Designing a minibinder for a TNase-like protein from Gemmataceae

How can a small helical protein grip a surface crowded with both positive and negative charges? That is the problem at this site on a TNase-like domain-containing protein from Gemmataceae, where arginines, lysines and acids surround a few hydrophobic side chains. All structures and binding verdicts here come from computation, not experiment.

Target: MIPLLYVFALCTAIDGDTLRCGDERVRLARIDSVERGQPGFQEAKDAMRLMIEGKEVRCYVRKREKYGRLLGECGTAETPSLSDAMLDRGLAEPYRGKP

Starting binder, 79 residues: NEEIYEFVKRKAREFIRKLDEYGPEDDEERPKVHDFRKKYLEELVEEVRNMGYEISDEEVFDMFLSLLDKAFDELEAQN

The predicted pose of the binder on its target:
Amino acid sequence: MIPLLYVFALCTAIDGDTLRCGDERVRLARIDSVERGQPGFQEAKDAMRLMIEGKEVRCYVRKREKYGRLLGECGTAETPSLSDAMLDRGLAEPYRGKP
Amino acid sequence: NEEIYEFVKRKAREFIRKLDEYGPEDDEERPKVHDFRKKYLEELVEEVRNMGYEISDEEVFDMFLSLLDKAFDELEAQN
């Protein structure tokens, strides 16, 4: 499957690995961030928000999951890979599933 | 607020069970699922607002979506 490009004008962070852009949710497939309710959750969410708020976000979407969430990778002009930025900051780990 | 968290968590799990009636990933079903989720969320925000706690509609919205994703993972792991 060839990934589809979505370009979003306004996004916010639901958490450190999931964006809300209009009526869509986009999960960053390569990373796992801190779960809601655990130490570090807000720091990860805030870091994502600061990278994307007020900016055009480009997402290459691999698929739409059963319940409507888009699965892919996103970036902005200032931060070409949001996943790499989160990994470099130690605010996420490579995707390996959650316990 | 633990009461709101547990309420929204229950609503997210309920949403997933109702959503199974729509089927996944179908272009025909996707618009129906979007409309259903939007209406469900609007009602949820109103229900939480009626509880009288100090919490913004935006935080309720974010909480629901985050807990929805967690509930998806839990239900799929059991099946």

Each step makes substitutions in the binder and is compared with the baseline, the best design so far.

1. What happens with lysine in place of Asp20, a first-helix residue that grazes the target's Tyr67? Predicted binding is essentially unchanged, and the baseline stands. The lysine finds no lasting partner, so reversing this charge seems to matter little in this pose.

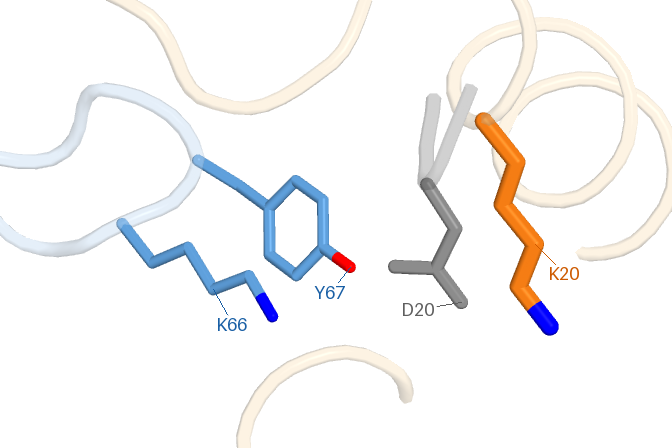
Lysine in place of Asp20 near target Lys66 and Tyr67, with the old side chain gray, the new one orange and the target's residues blue. Dashes in these pictures mark polar contacts in a single prediction; the text counts only contacts that most of the models share.

2. How does tyrosine fare in place of Asp69, which reaches from the third helix to form a salt bridge with target Arg25 and touch target Arg69? It is predicted to weaken binding and is dropped. The complex has no reliable placement, perhaps because the ring is too bulky for this polar spot.

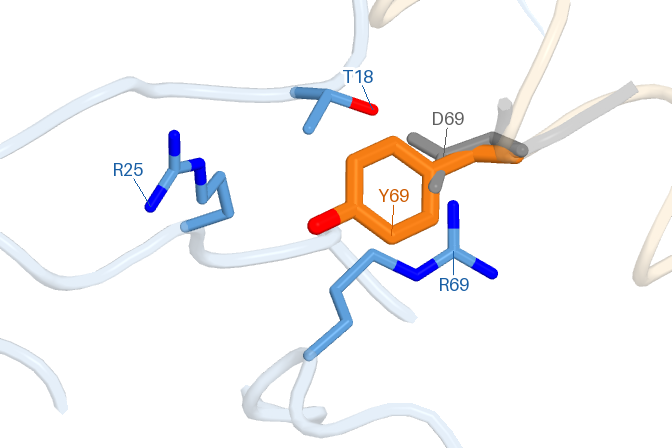
Tyrosine in place of Asp69, with target Thr18, Arg25 and Arg69.

3. What about leucine in place of Phe61, which rests against target Arg20 from the third helix? Predicted binding holds level, so the baseline stays. Leucine keeps the contact, suggesting that it does not require a ring.

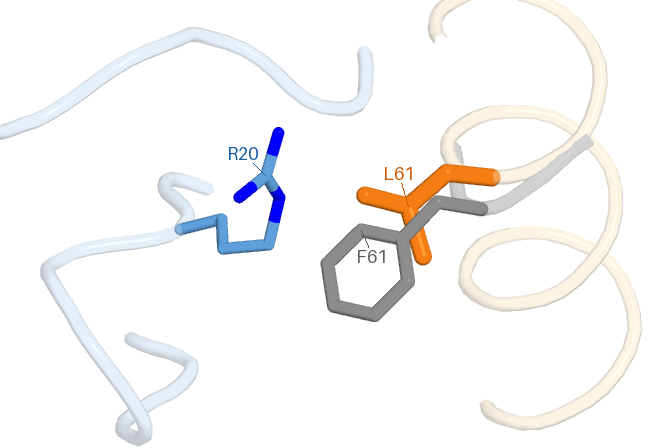
Leucine in place of Phe61, beside target Arg20.

4. Loop residue Arg30 lies against the target's like-charged Arg64, while Leu68 in the third helix has no regular partner. What follows from glutamate in place of Arg30 and lysine in place of Leu68? The pair is predicted to impair binding and is discarded. The pose becomes uncertain, so contacts cannot explain the loss or assign it to either substitution.

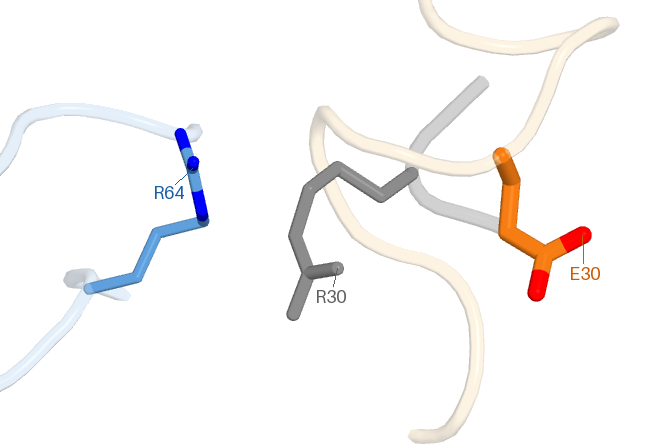
Glutamate in place of Arg30 near target Arg64, with the variant overlaid on the earlier pose.

5. Leu65, in the third helix, lies against target Ile14, Arg20 and Arg25. What does glutamate do in its place? It is predicted to strengthen binding and enters the baseline. It only brushes those residues, and the binder's Asp62 and Asp69 lose their salt bridges to the two arginines, while its Ser66 gains contact with target Phe41. An acid may suit the positive surroundings, though these contacts do not clearly explain the gain.

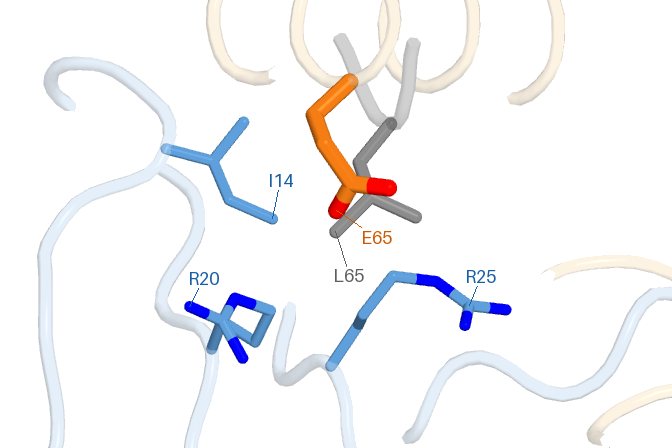
Glutamate in place of Leu65, with target Ile14, Arg20 and Arg25.

6. Near the binder's end, Leu75 touches target Tyr67 and Asn79 has no stable contact. What comes of alanine in place of Leu75 and glutamine in place of Asn79? Together they are predicted to improve binding, and both are kept. Alanine still meets Tyr67, and glutamine skims target Lys66. Elsewhere, binder His34 gains a hydrogen bond to target Asp23, and binder Lys70 a salt bridge to target Asp32. The binder may settle more closely, but neither substitution can be credited alone.

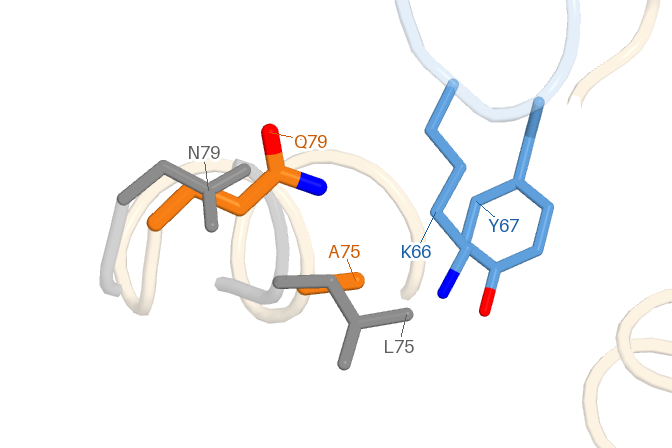
Alanine in place of Leu75 and glutamine in place of Asn79, with target Lys66 and Tyr67.

7. What is the effect of leucine in place of Glu76, a third-helix acid that presses against target Glu65 and hydrogen-bonds to the backbone of target Lys66? This substitution is predicted to strengthen binding and is carried forward. Leucine lies against the target's Glu65 and Tyr67, probably replacing repulsion with useful nonpolar contact. Binder Tyr5 and Lys9 also pick up target Arg36 and Glu35, respectively.

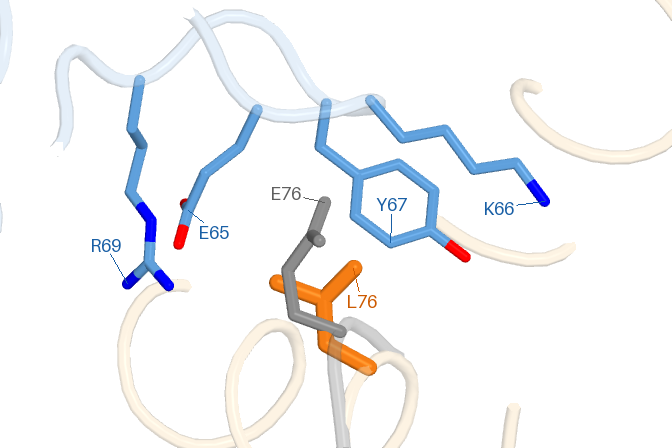
Leucine in place of Glu76, with target Glu65, Lys66, Tyr67 and Arg69.

8. And leucine in place of Phe72, whose ring extends from the third helix to target Tyr67 and Arg69? It is predicted to weaken binding, so phenylalanine stays. Leucine touches both partners, but binder Val33 and Ala75 lose Tyr67. It may fill the space less well while offering no polar interaction in return.

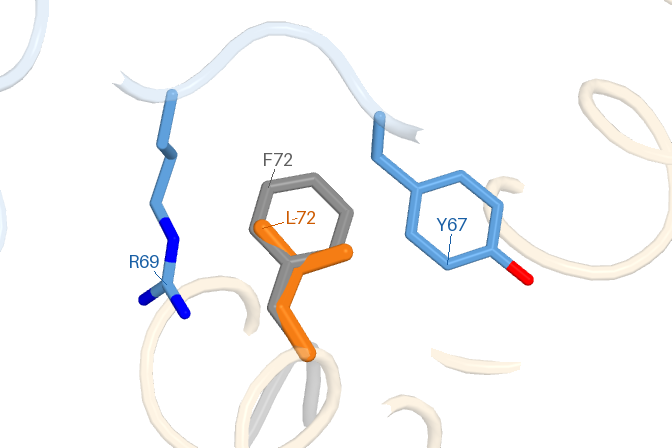
Leucine in place of Phe72, with target Tyr67 and Arg69.

9. In the third helix, Asp62 forms a salt bridge with target Lys45, and Ser66 hydrogen-bonds to target Arg36 and touches target Phe41. How do glutamate in place of Asp62 and asparagine in place of Ser66 perform? They are predicted to impair binding severely and are rejected. No dependable pose emerges. Larger side chains may crowd this patch, although either could be responsible.

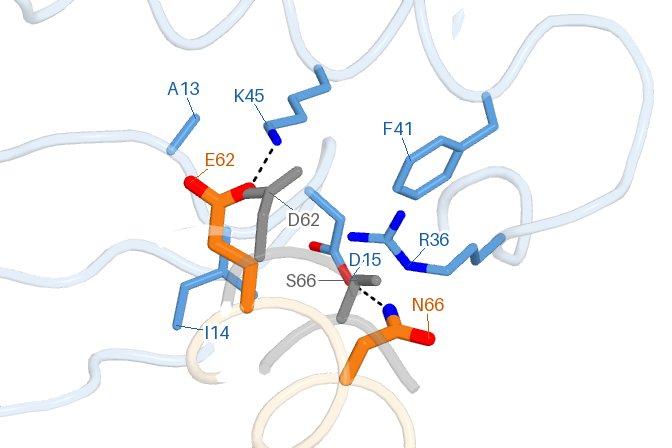
Glutamate in place of Asp62 and asparagine in place of Ser66, with target Arg36, Phe41 and Lys45.

10. Tyr5, in the first helix, leans on target Arg36 and hydrogen-bonds to its backbone. What changes with leucine in its place? Predicted binding stays about the same, as does the baseline. Leucine still touches Arg36, so the hydrogen bond appears dispensable here.

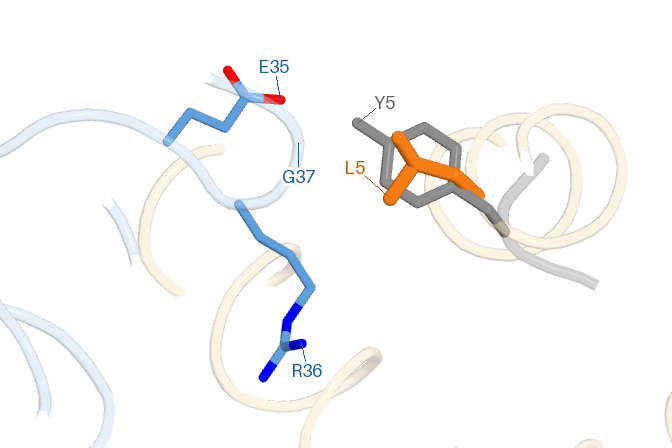
Leucine in place of Tyr5, with target Glu35, Arg36 and Gly37.

11. Binder Asp69 now hydrogen-bonds to target Thr18 and pairs with target Arg69, close to the target's Asp15 and Asp17. What does serine do in its place? Predicted binding hardly moves, and serine is not adopted. It hydrogen-bonds to both Thr18 and Arg69, so relief from the nearby acids may offset the lost salt bridge.

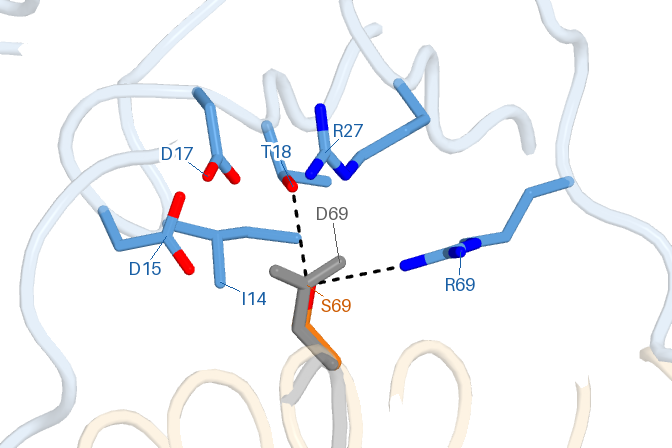
Serine in place of Asp69, with target Asp15, Asp17, Thr18 and Arg69.

12. What results from phenylalanine in place of Leu67, which touches target Arg36 from the third helix, together with glutamate in place of Phe72, which touches target Tyr67 and Arg69? The combination is predicted to weaken binding greatly and is set aside. The binder shifts, and its Phe67, Tyr5 and Lys9 no longer hold the Glu35–Arg36 stretch of the target. Glu72 hydrogen-bonds to the target backbone from Lys66 to Arg69 but sits near target Glu65. The lost grip may explain the decline, with neither substitution isolated.

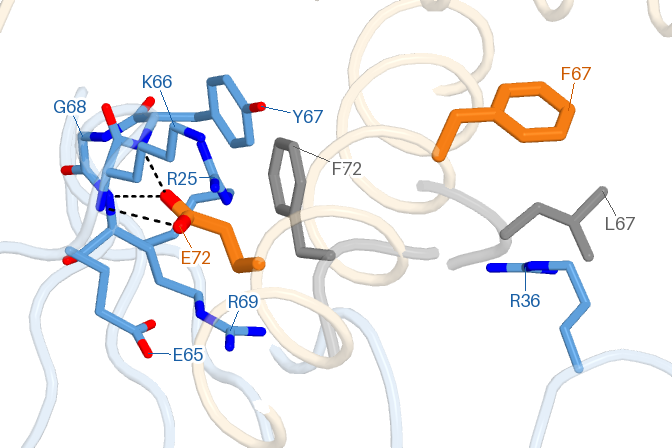
Phenylalanine in place of Leu67 and glutamate in place of Phe72, with target Arg36, Glu65, Tyr67 and Arg69.

13. Val33, in the second helix, also touches target Tyr67. How does proline in place of Val33 fare alongside glutamate in place of Phe72, the ring against target Tyr67 and Arg69? This pairing is predicted to improve binding and becomes the baseline. Proline contacts target Tyr67 and Gly68, while glutamate keeps the ring's partners and forms salt bridges with target Arg25 and Arg69. Both plausibly contribute. Since Glu72 is accommodated here, Phe67 becomes the likelier culprit in step 12.

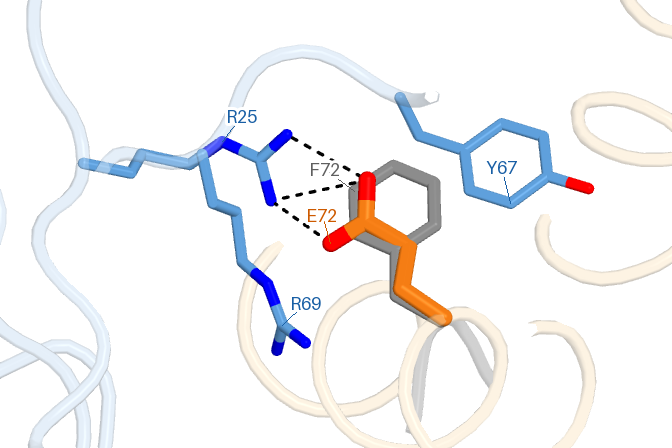
Glutamate in place of Phe72, with target Arg25, Tyr67 and Arg69.

14. Tyr5 touches target Arg36 and Gly37, and Asp73 in the third helix bridges target Arg27 and Arg69 near target Asp17 and Asp32. What about leucine in place of Tyr5 with glutamate in place of Asp73? They are predicted to impair binding sharply, and neither is kept. Glutamate retains both salt bridges, but the pose moves and leucine loses the target. Because Leu5 was neutral on an earlier baseline, the longer acid is suspect, though untested alone.

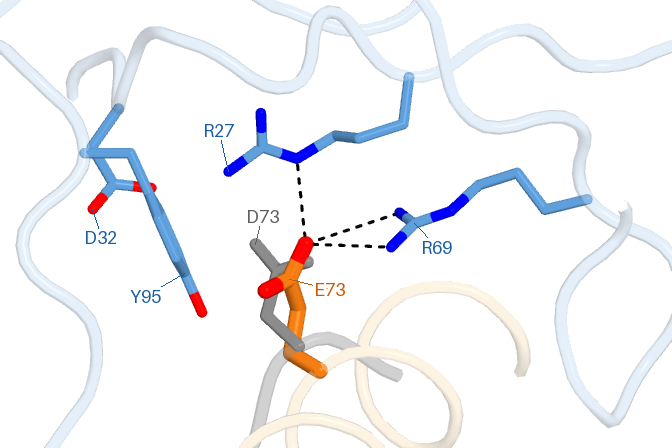
Glutamate in place of Asp73, with target Arg27, Asp32 and Arg69.

15. Tyr5 and the third helix's Met63 both lie against target Arg36. What happens with arginine in place of Tyr5 and phenylalanine in place of Met63? The two are predicted to weaken binding markedly, leaving the baseline intact. The binder is displaced, and neither new residue keeps a contact. Repulsion from Arg36, a poorly fitting ring, or both could be the cause.

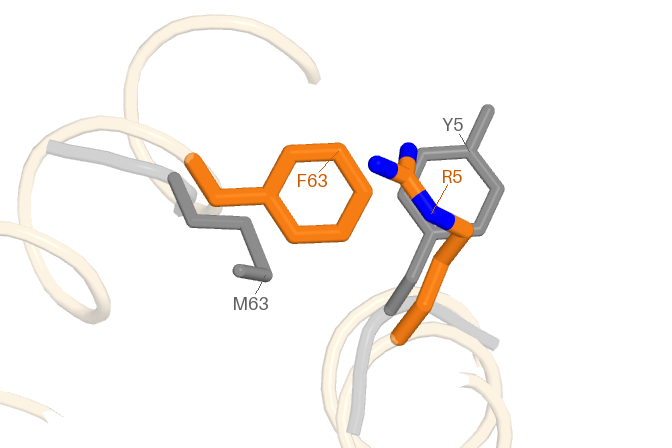
Arginine in place of Tyr5 and phenylalanine in place of Met63, with old and new binders superimposed and no target residue near enough to draw.

16. His34, in the second helix, touches target Asp23, while Asp69 engages target Thr18 and Arg69 beside two target acids. What comes of asparagine in place of His34 and serine in place of Asp69? They are predicted to strengthen binding, and both are retained. Serine again hydrogen-bonds to Thr18 and Arg69. Asparagine makes only glancing contacts, but binder Lys38 gains a salt bridge with Asp23. Serine alone was neutral on an earlier baseline, so the gain may come from asparagine or from the combination.

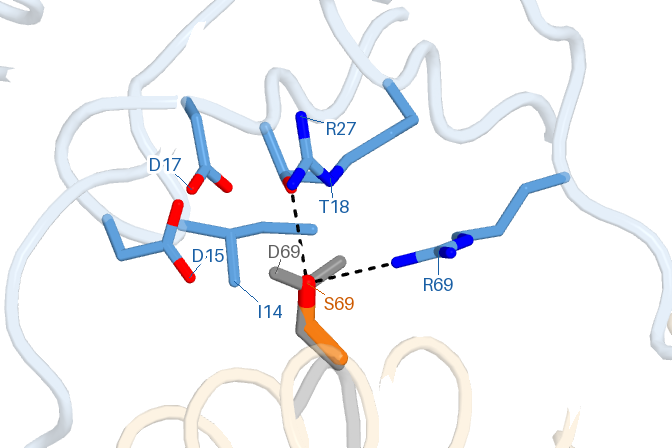
Serine in place of Asp69, with target Asp15, Asp17, Thr18 and Arg69.

The design from step 16 is the best overall. It has a confidently modelled interface and is predicted to bind far better than the start. It carries Pro33, Asn34, Glu65, Ser69, Glu72, Ala75, Leu76 and Gln79.

Final binder: NEEIYEFVKRKAREFIRKLDEYGPEDDEERPKPNDFRKKYLEELVEEVRNMGYEISDEEVFDMFESLLSKAEDEALAQQ

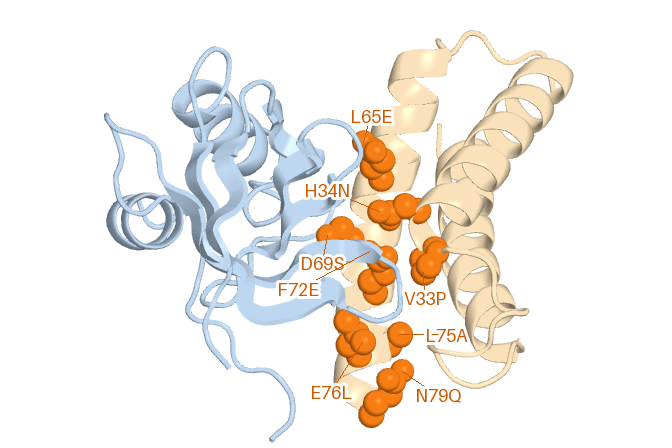
The final complex, with the target pale blue, the binder pale orange and side chains that differ from the start as orange spheres.

What does this target want? The predictions favor a third helix whose charges match their local partners: binder Glu65 for target Arg20, Glu72 for target Arg25 and Arg69, Asp73 for target Arg27 and Arg69, and Lys70 for target Asp17 and Asp32. Binder position 69 suits a small hydrogen-bonding side chain. The target's Tyr67 is surrounded by nonpolar contacts from binder Ile16, Leu19, Pro33, Ala75 and Leu76, and its Arg36 is held by binder Tyr5, Met63, Ser66 and Leu67.

The predictions disfavor an acid at binder position 76, tyrosine at 69 and leucine at 72. They also counsel caution with larger side chains at 62, 63, 66, 67 and 73, and with arginine at 5, although that evidence comes only from paired substitutions.